Designing an antibody against an acyl-CoA thioesterase

How can antibody loops cover a surface that mixes greasy side chains, charged groups and exposed backbone? That is the problem at this site on an acyl-CoA thioesterase from Eubacteriales, where helix, strand and loop lie side by side. A binder has to bury the nonpolar patches while finding partners for the polar groups around them.

The target sequence is: MGGYRTMNSKKAADSHTVMSEIVLLSSTNGSGRLFGGQIMSWMDIAGAICAKRHCGCEVVTVSVDHLSFIKPAMPNDVVVLTADLESVGNTSMKIRITAEIEPLGAGGTNERMLTSEAYFTYVAIGPDGRKHTVPRLEK

The starting antibody Fv is: VH: QVQLQQPGAELVKPGASVKLSCKASGYTFDLYLIHWVKQRPGHGLEWIGEILLYDGGTNYNEKIQKKATLTADKSSSTAFMQLSSLTSEDSAVYYCARSRYTPVLDVWGAGTTVTVSS VL: DILLTQSPAILSVSPGERVSFSCRASQSVIFLLHWYQQRTNGSPRLLIKYISSLESGIPSRFSGSGSGTDFTLSINSVESEDIANYYCQQGLSGSSTFGSGTKLEIK

The two are predicted to dock like this:
């Protein structure tokens, strides 16, 4: 079905993405905490997977906005990254990405603590290196 | 109003040390990183290091000879950089700048001009 | 260690022209690329963060684009107040780095 571009659509749930990472000593800087570049890289990976699930092609990150940072993660923390497709344009996908610290082994509660949140915009890139149209987003 | 206040100039002798200050106002000091950036006359910007005021944790530029020791005093909302064993190569403007978790330097001090005179 | 190469070293344009500044990274910095302006005798000022997000208070004639290793700062209609040095900066590695800078001159 080579697809009629404007009729190709997918639900946000079809691209929902969860990653879990453990903060290793190699992921910290001299301060002994997870450095900002690492957590942003993890968020970008989670968002890129979400975007690729939606569009089926390569993607590039073109902007990040509404970035908030609440607390740093420490060695041996578990960080859970969640990416959800918020909206689409013609070739773009706006994805909400959260990073949360998951408290494991601390007395039986698993309430996650938000550490970062942002909206990443990805653009689909076809094999010719040009922007590529993306499926529409269903309710 | 967010501000980072630095003294304008410091004159020091070769071989001596100097302690530069960066006083923060208008925001919650301990939740931000303070970065230090060196600029020699006619040169670009060189990142020296950062300190997280929340826990005093520091991170330094590994590509340059360590001349700097970063500290902070939460009670005065002031970050400090001590430069030691000064030579003429250390004559520069030294900026402090802040960031949140990532090193986006959104507020800068006016810089302190350090002159190492023989 | 991530090297940022800015080209050209000097841009000389007439008022009202569009100008573009190039920053190339030695390895991907994903989206952690920021731009600063420094006027003569002034402190650096953040213009653009995360490739393309314009900082509050920066004129809309400034824009940023790019991805991965190749980034561009643009001014769509240069004004005399834009005479300055422009620096890119990466925030991915644990030791942040700045590009060598590009000086903008107005004819």
């Amino acid at each position: 079905m080579g697809g009629y571009r404007t009729m190709n659509s997918k639900k946000a749930a079809d691209s929902h993405t969860v990653m879990s990472e453990i903060v290793l000593l190699s992921s910290t800087n001299g301060s002994g905490r997870l450095f900002g570049g690492q957590i942003m890289s993890w968020m970008d990976i989670a968002g890129a997977i979400c975007a690729k699930r939606h569009c089926g092609c390569e993607v590039v990150t073109v902007s990040v906005d509404h970035l908030s940072f609440i607390k740093p993660a420490m060695p041996n923390d578990v960080v859970v990254l969640t990416a959800d497709l918020e909206s689409v344009g013609n070739t773009s996908m706006k994805i909400r990405i959260t990073a949360e610290i998951e408290p494991l082994g601390a007395g039986g509660t698993n309430e996650r603590m938000l550490t970062s949140e942002a909206y990443f915009t990805y653009v689909a890139i076809g094999p010719d290196g040009r922007k590529h149209t993306v499926p529409r987003l269903e309710k | 109003q967010v501000q980072l206040q630095q003294p304008g100039a410091e004159l020091v002798k070769p071989g001596a040390s100097v302690k530069l200050s960066c006083k923060a106002s208008g925001y919650t000091f301990d939740l931000y990183l303070i970065h230090w950036v060196k600029q020699r006359p006619g040169h670009g910007l060189e990142w020296i290091g950062e300190i997280l005021l929340y826990d005093g944790g520091t991170n330094y530029n590994e590509k340059i000879q360590k001349k700097a020791t970063l500290t902070a005093d939460k009670s005065s909302s002031t970050a400090f950089m001590q430069l030691s064993s000064l030579t003429s190569e250390d004559s520069a403007v030294y900026y402090c700048a802040r960031s949140r978790y990532t090193p986006v330097l959104d507020v800068w001090g006016a810089g302190t001009t350090v002159t190492v005179s023989s | 260690d991530i090297l940022l190469t800015q080209s050209p070293a000097i841009l000389s344009v007439s008022p009202g022209e569009r100008v573009s500044f190039s920053c190339r990274a030695s390895q991907s910095v994903i989206f952690l690329l920021h731009w600063y302006q420094q006027r003569t005798n002034g402190s650096p000022r953040l213009l653009i963060k995360y490739i393309s997000s314009l900082e509050s208070g920066i004129p809309s004639r400034f824009s940023g684009s790019g991805s991965g290793t190749d980034f561009t700062l643009s001014i769509n209609s240069v004004e005399s107040e834009d005479i300055a040095n422009y620096y890119c900066q990466q925030g991915l590695s644990g030791s942040s780095t700045f590009g060598s800078g590009t000086k903008l001159e107005i004819k």

HC and LC mark the antibody's heavy and light chains, numbered sequentially along each chain shown. Every structure and outcome here is a computer prediction, and none is a laboratory measurement. Each step is made on, and compared with, the working design, the best one so far.

1. What happens with L to F at HC position 52, together with S to N at LC position 52? The leucine rests against target R33, and the serine hydrogen bonds to the backbone of target V62. Predicted binding is essentially unchanged, and neither change is kept. Both contacts survive, while the phenylalanine also reaches target P72 and the asparagine target S63. Extra contact alone does not guarantee a gain.

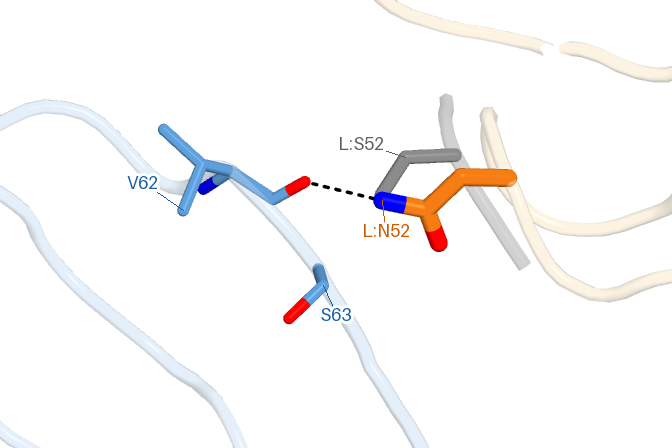
S to N at LC position 52 is shown by target V62 and S63, with the old side chain gray, the new one orange and target residues blue. Dashes in these pictures mark polar contacts in a single prediction; only those that persist from model to model count as bonds in the text.

2. Does L to I at HC position 52 make a difference? This is again the leucine lying against target R33. The design ranks far worse and is dropped. No reliable binding arrangement emerges. Isoleucine is the same size as leucine but branches next to the backbone, so shape may matter here as much as greasiness.

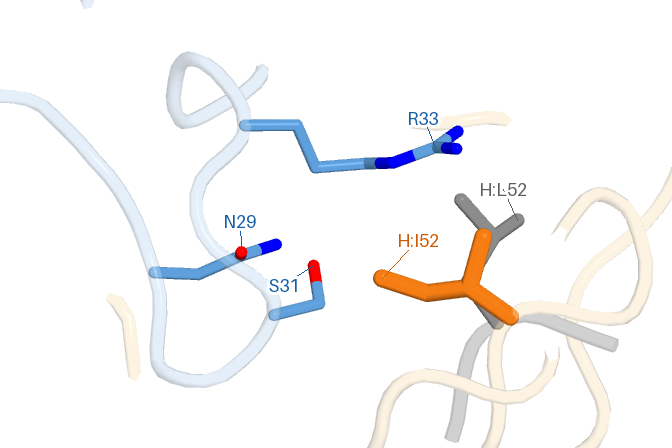
L to I at HC position 52 is shown with target N29, S31 and R33.

3. What about Y to I at LC position 50, in CDR-L2? The tyrosine lies against target L67. Predicted binding is weaker, so the tyrosine stays. The model cannot place this variant with confidence. A broad ring plausibly covers this nonpolar stretch of target better than a short, branched chain.

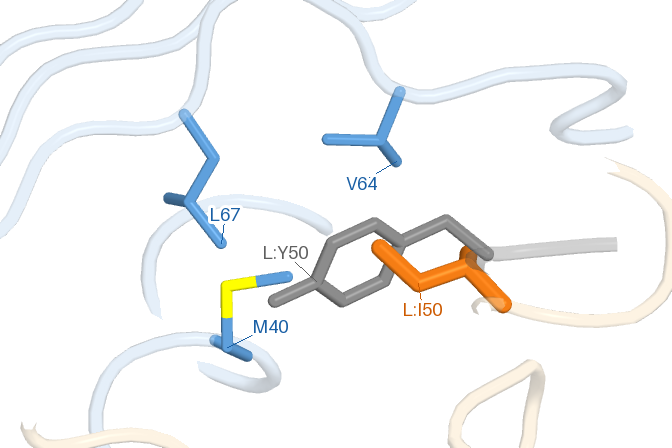
Y to I at LC position 50 is shown with target M40, V64 and L67.

4. How does L to D at HC position 31 fare? This CDR-H1 leucine has no consistent contact with the target. The variant outperforms the working design in silico and replaces it. The aspartate makes no steady contact either, at most grazing target I70, so direct contacts do not explain the gain.

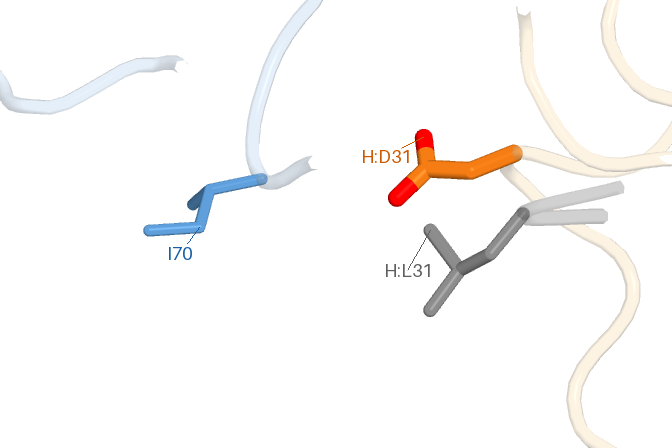
L to D at HC position 31 is shown with target I70.

5. What comes of G to S at LC position 94? The glycine, in CDR-L3, only brushes target F35. Predicted binding is improved, and the serine is carried forward. It sits against the F35 ring, suggesting that a small side chain fills space that glycine leaves empty. It may also make the loop less floppy.

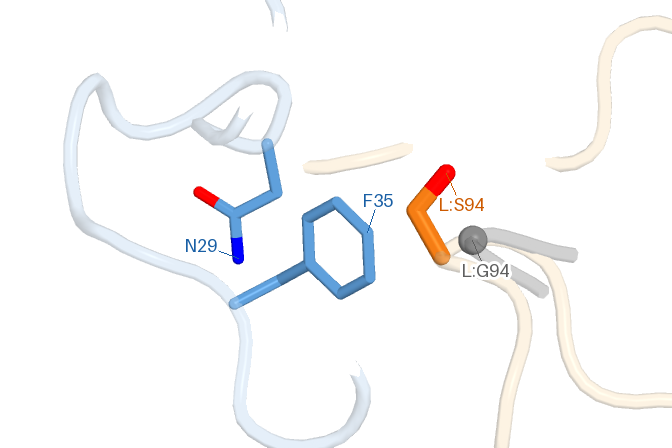
G to S at LC position 94 is shown with target N29 and F35.

6. What if D to F at HC position 31 is paired with L to Y at HC position 52? The aspartate grazes target I70, and the leucine lies against target R33. This is a poorer predicted binder, and it is set aside. The phenylalanine leans on I70, the tyrosine keeps the R33 contact, and LC S52 regains its bond to the target V62 backbone. Losing the acid may outweigh the added packing, though the two changes cannot be separated.

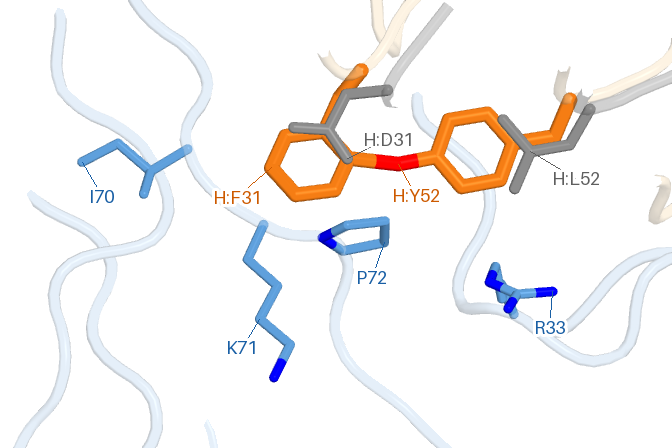
L to Y at HC position 52 and D to F at HC position 31 are shown with target R33, I70, K71 and P72.

7. How does the design respond to D to Q at HC position 31 plus E to Y at HC position 50? The aspartate skims target I70, while the glutamate hydrogen bonds to target N29. It ranks far worse, and both acids stay. Its placement on the target becomes uncertain. The changes remove negative charge facing a region that holds target R33 and K71, and a ring may crowd the N29 loop, but either change could be responsible.

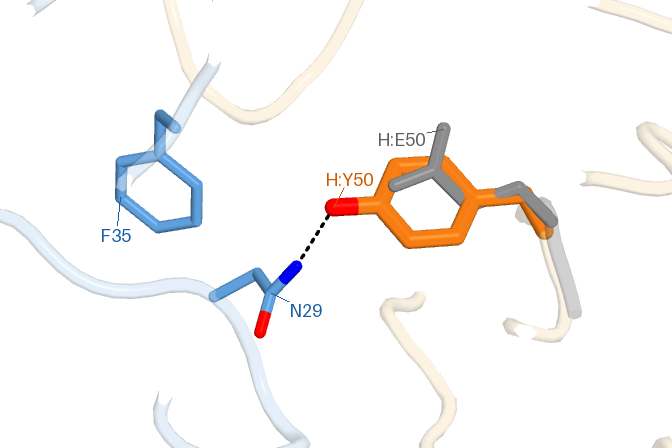
E to Y at HC position 50 is shown with target N29 and F35.

8. What follows from T to Y at HC position 102 with L to R at LC position 32? Both original residues lie on a target helix, the threonine at G36 and M40 and the leucine at G37 and M40. Predicted binding is much weaker, and the pair is discarded. No dependable complex is found. Glycines let a partner come very close to a helix, so a bulky ring, a buried charge or both probably fit badly.

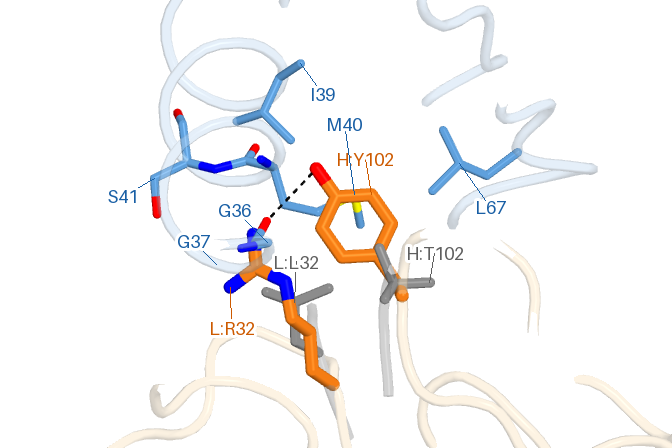
T to Y at HC position 102 and L to R at LC position 32 are shown with target G36, G37, I39, M40, S41 and L67.

9. What is the effect of D to G at HC position 55 and S to K at LC position 53? In the working design, the aspartate forms a salt bridge with target R33, and the serine bonds to the backbone of target V64. The variant underperforms badly in silico and is not kept. The lysine pairs with target D65, and HC Y101 bonds to R33. However, both original contacts vanish, as does the backbone bond from HC T58 to target S31. The new interactions apparently cannot repay those losses.

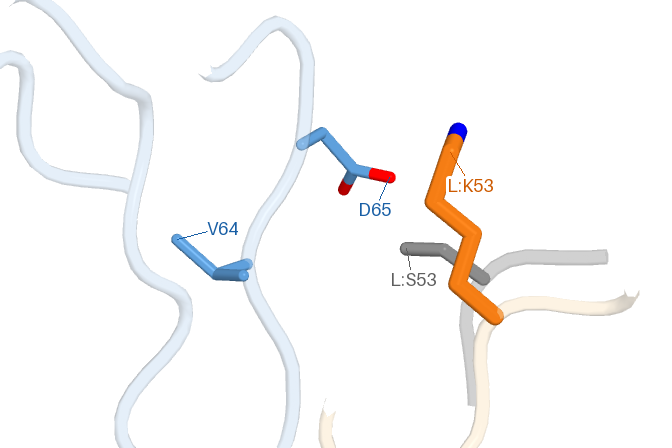
S to K at LC position 53 is shown with target V64 and D65.

10. Where does L to M at LC position 92 lead? The leucine sits against target G37. The result is a far poorer predicted binder, so the leucine remains. The model settles on no clear arrangement. Methionine is also nonpolar but reaches farther, which may be awkward so close to the helix backbone.

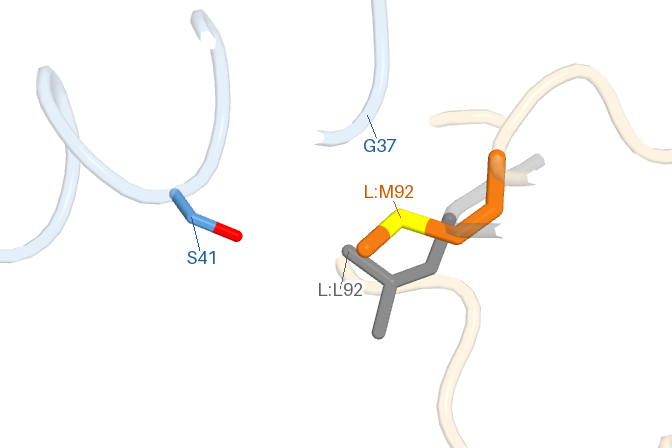
L to M at LC position 92 is shown with target G37 and S41.

11. What happens with G to R at HC position 57, S to P at LC position 53 and S to T at LC position 94? The glycine brushes target S31, LC S53 bonds to the target V64 backbone, and LC S94 rests on target F35. Predicted binding is sharply reduced, and all three changes are dropped. The docking is too uncertain to read. Proline cannot donate a hydrogen bond, and arginine adds bulk beside a target loop, but no single cause is isolated.

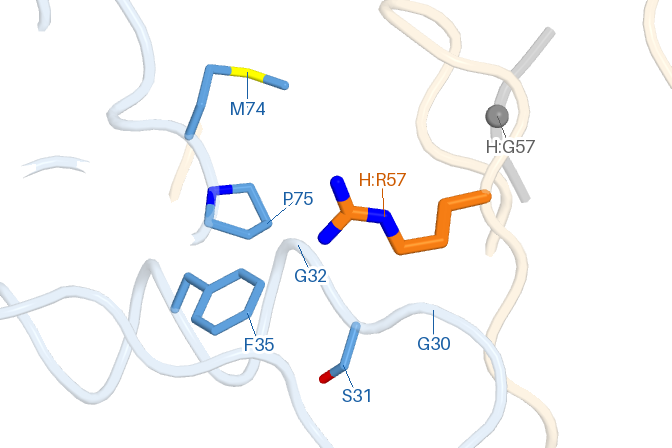
G to R at HC position 57 is shown with target G30, S31, G32, F35, M74 and P75.

12. How about G to A at HC position 57 with Y to I at HC position 101? The glycine skims target S31, and the CDR-H3 tyrosine lies against target F69 and P72. The design ranks about the same, so the working design stands. The alanine grazes target S31 and R33, and the isoleucine only brushes target L34 and G36. Meanwhile HC L52 reaches P72, and LC Y50 shifts from target L67 to M40 and V64. Neighbors may be compensating for the missing ring.

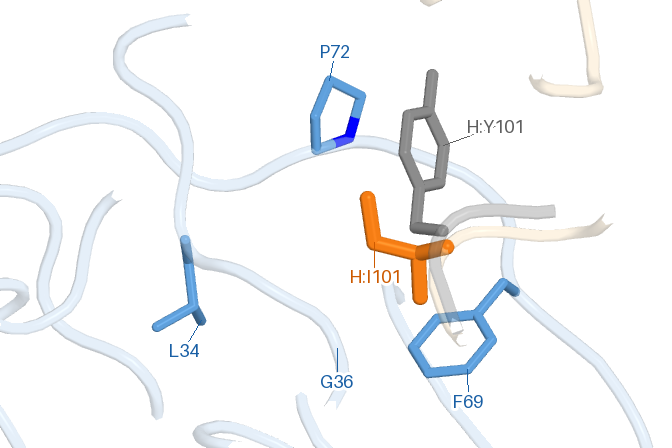
Y to I at HC position 101 is shown with target L34, G36, F69 and P72.

13. What results from T to I at HC position 58 alongside L to W at LC position 92? The threonine makes a backbone-to-backbone bond with target S31, and the leucine lies against target G37. The design ranks much worse and goes no further. No convincing bound structure appears. Crowding by tryptophan would agree with the methionine result, although the isoleucine could also disturb the backbone pairing.

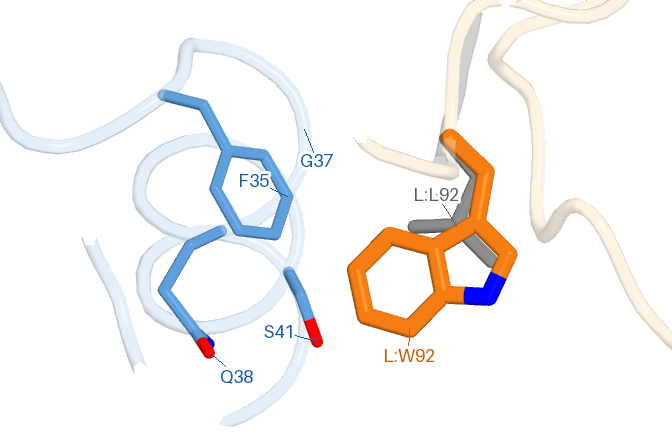
L to W at LC position 92 is shown with target F35, G37, Q38 and S41.

14. Does S to T at LC position 53 matter? The serine hydrogen bonds to the backbone of target V64. Predicted binding is about level, and the serine is retained. Threonine makes the same bond, suggesting that the shared hydroxyl is what counts and the extra methyl is merely tolerated.

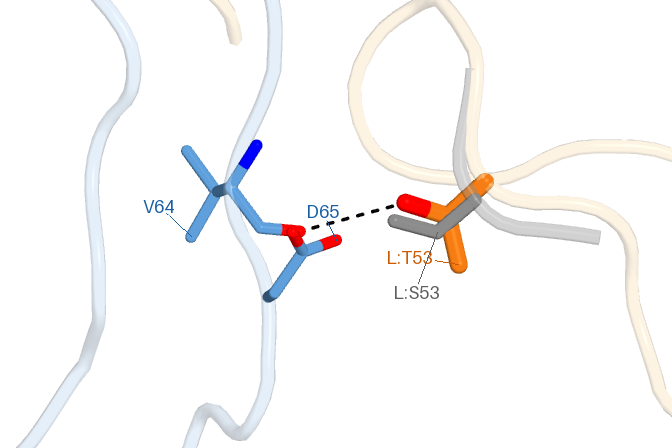
S to T at LC position 53 is shown with target V64 and D65.

15. What do R to D at HC position 100, P to Y at HC position 103 and S to T at LC position 96 do together? The arginine bonds to the backbone of target F69, while the other two have no regular target contact. Predicted binding is stronger, and all three enter the working design. The aspartate only grazes F69, the tyrosine brushes target N29, and the new threonine makes no steady contact. HC Y101 now lies against target R33, and both LC F31 and HC T102 reach target L67, with T102 leaving target G36. The loops appear to resettle, and an acid may suit the region near target K71, but the credit cannot be divided.

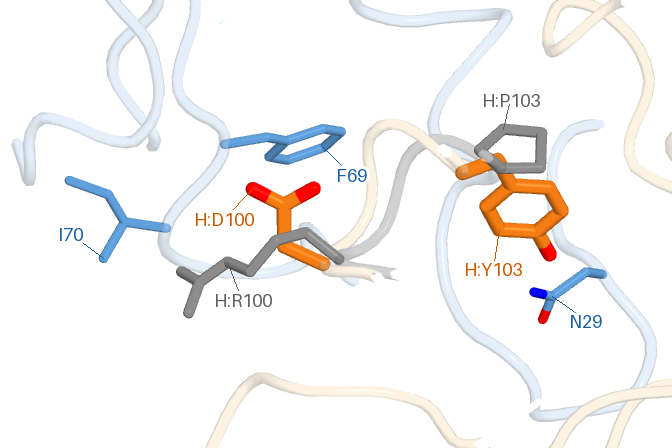
R to D at HC position 100 and P to Y at HC position 103 are shown with target N29, F69 and I70.

16. How does L to Y at HC position 52 fare when joined by Y to Q at HC position 101? The leucine now just brushes target R33, while Y101 lies against target R33, F69 and P72. This is a better predicted binder, and both changes are kept. HC Y52 covers R33 and P72, and HC Q101 pairs backbones with F69 while touching F69, I70 and P72. HC D100 bonds to the F69 backbone, and HC Y32 meets I70. HC E50 leaves target N29 to replace HC D55 as the salt-bridge partner of R33, and HC T102 loses target L67. Since Y52 was also in the poorer design of step 6, its value probably depends on its company; glutamine may free room for the ring.

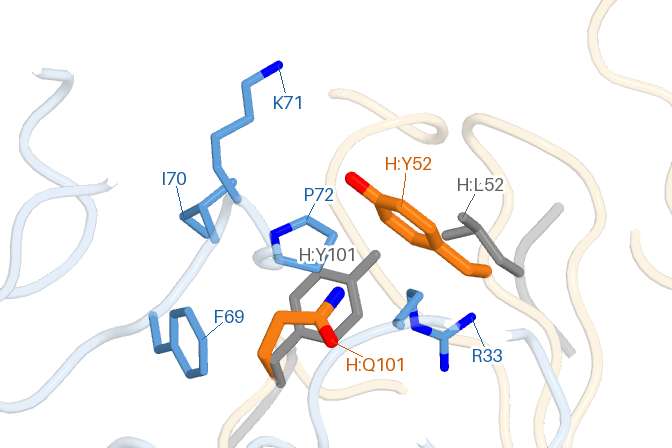
Y to Q at HC position 101 and L to Y at HC position 52 are shown with target R33, F69, I70, K71 and P72.

17. What comes of Y to E at HC position 54 with L to A at LC position 92? The tyrosine has no lasting target contact, and the leucine now only skims target F35 and G37. The variant ranks better and becomes the working design. The glutamate forms a salt bridge with target K71, and the alanine just brushes F35. The HC G57 backbone gains a bond to target R33, while HC N59 loses one to the target G30 backbone. Charge pairing is a plausible reason, and a smaller residue may ease the approach to the helix, though neither is tested alone.

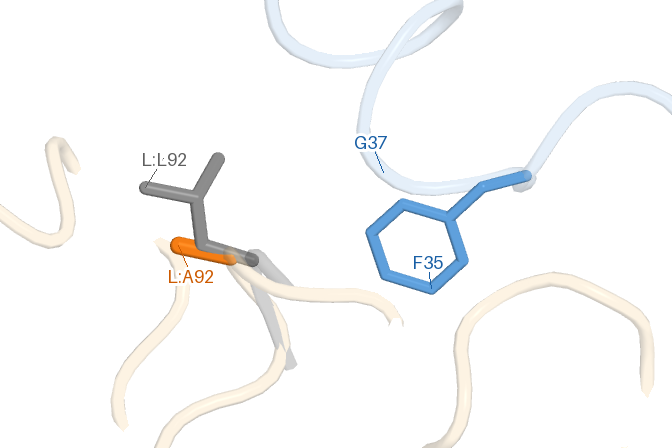
L to A at LC position 92 is shown with target F35 and G37.

The design from step 17 is the best overall. It ranks far better than the starting antibody, and its interface is predicted with confidence. It carries D31, Y52, E54, D100, Q101 and Y103 in the HC, and A92, S94 and T96 in the LC.

Its sequence is: VH: QVQLQQPGAELVKPGASVKLSCKASGYTFDDYLIHWVKQRPGHGLEWIGEIYLEDGGTNYNEKIQKKATLTADKSSSTAFMQLSSLTSEDSAVYYCARSDQTYVLDVWGAGTTVTVSS VL: DILLTQSPAILSVSPGERVSFSCRASQSVIFLLHWYQQRTNGSPRLLIKYISSLESGIPSRFSGSGSGTDFTLSINSVESEDIANYYCQQGASSSTTFGSGTKLEIK

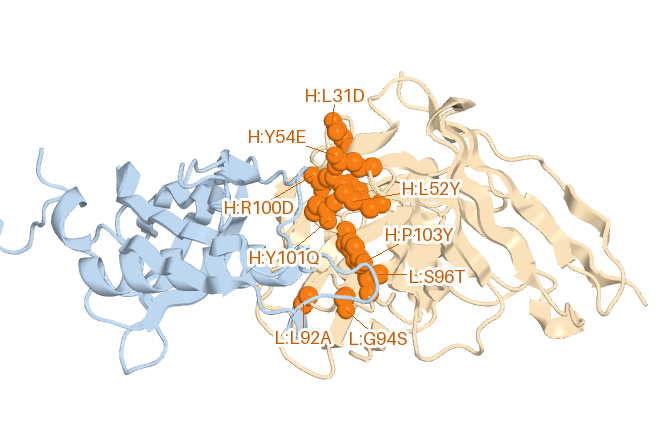
The final complex is shown with the target pale blue, the binder pale orange and side chains that differ from the start as orange spheres.

So what does this target want? The predictions favor a nonpolar LC core, with F31, L32 and Y50 covering the patch around target M40, V64, L67 and F120. Beside it, they favor small polar residues at LC positions 52 and 53, bonding to the strand backbone at target V62 and V64. Target F35 is met by LC S94 and HC Y103.

On the HC side, they favor acids facing the target's positive charges: E50 at R33, and D31 and E54 at K71. HC Y52 covers target R33 and P72, while HC D100 and Q101 bond to the backbone of target F69, and HC T58 to that of target S31.

The predictions argue against isoleucine at HC position 52 or LC position 50, and against longer side chains at LC position 92. Less certainly, because these changes come in groups, they discourage bulk or charge against the helix at target G36 to M40, and giving up hydrogen bonds to the target backbone at S31 and V64.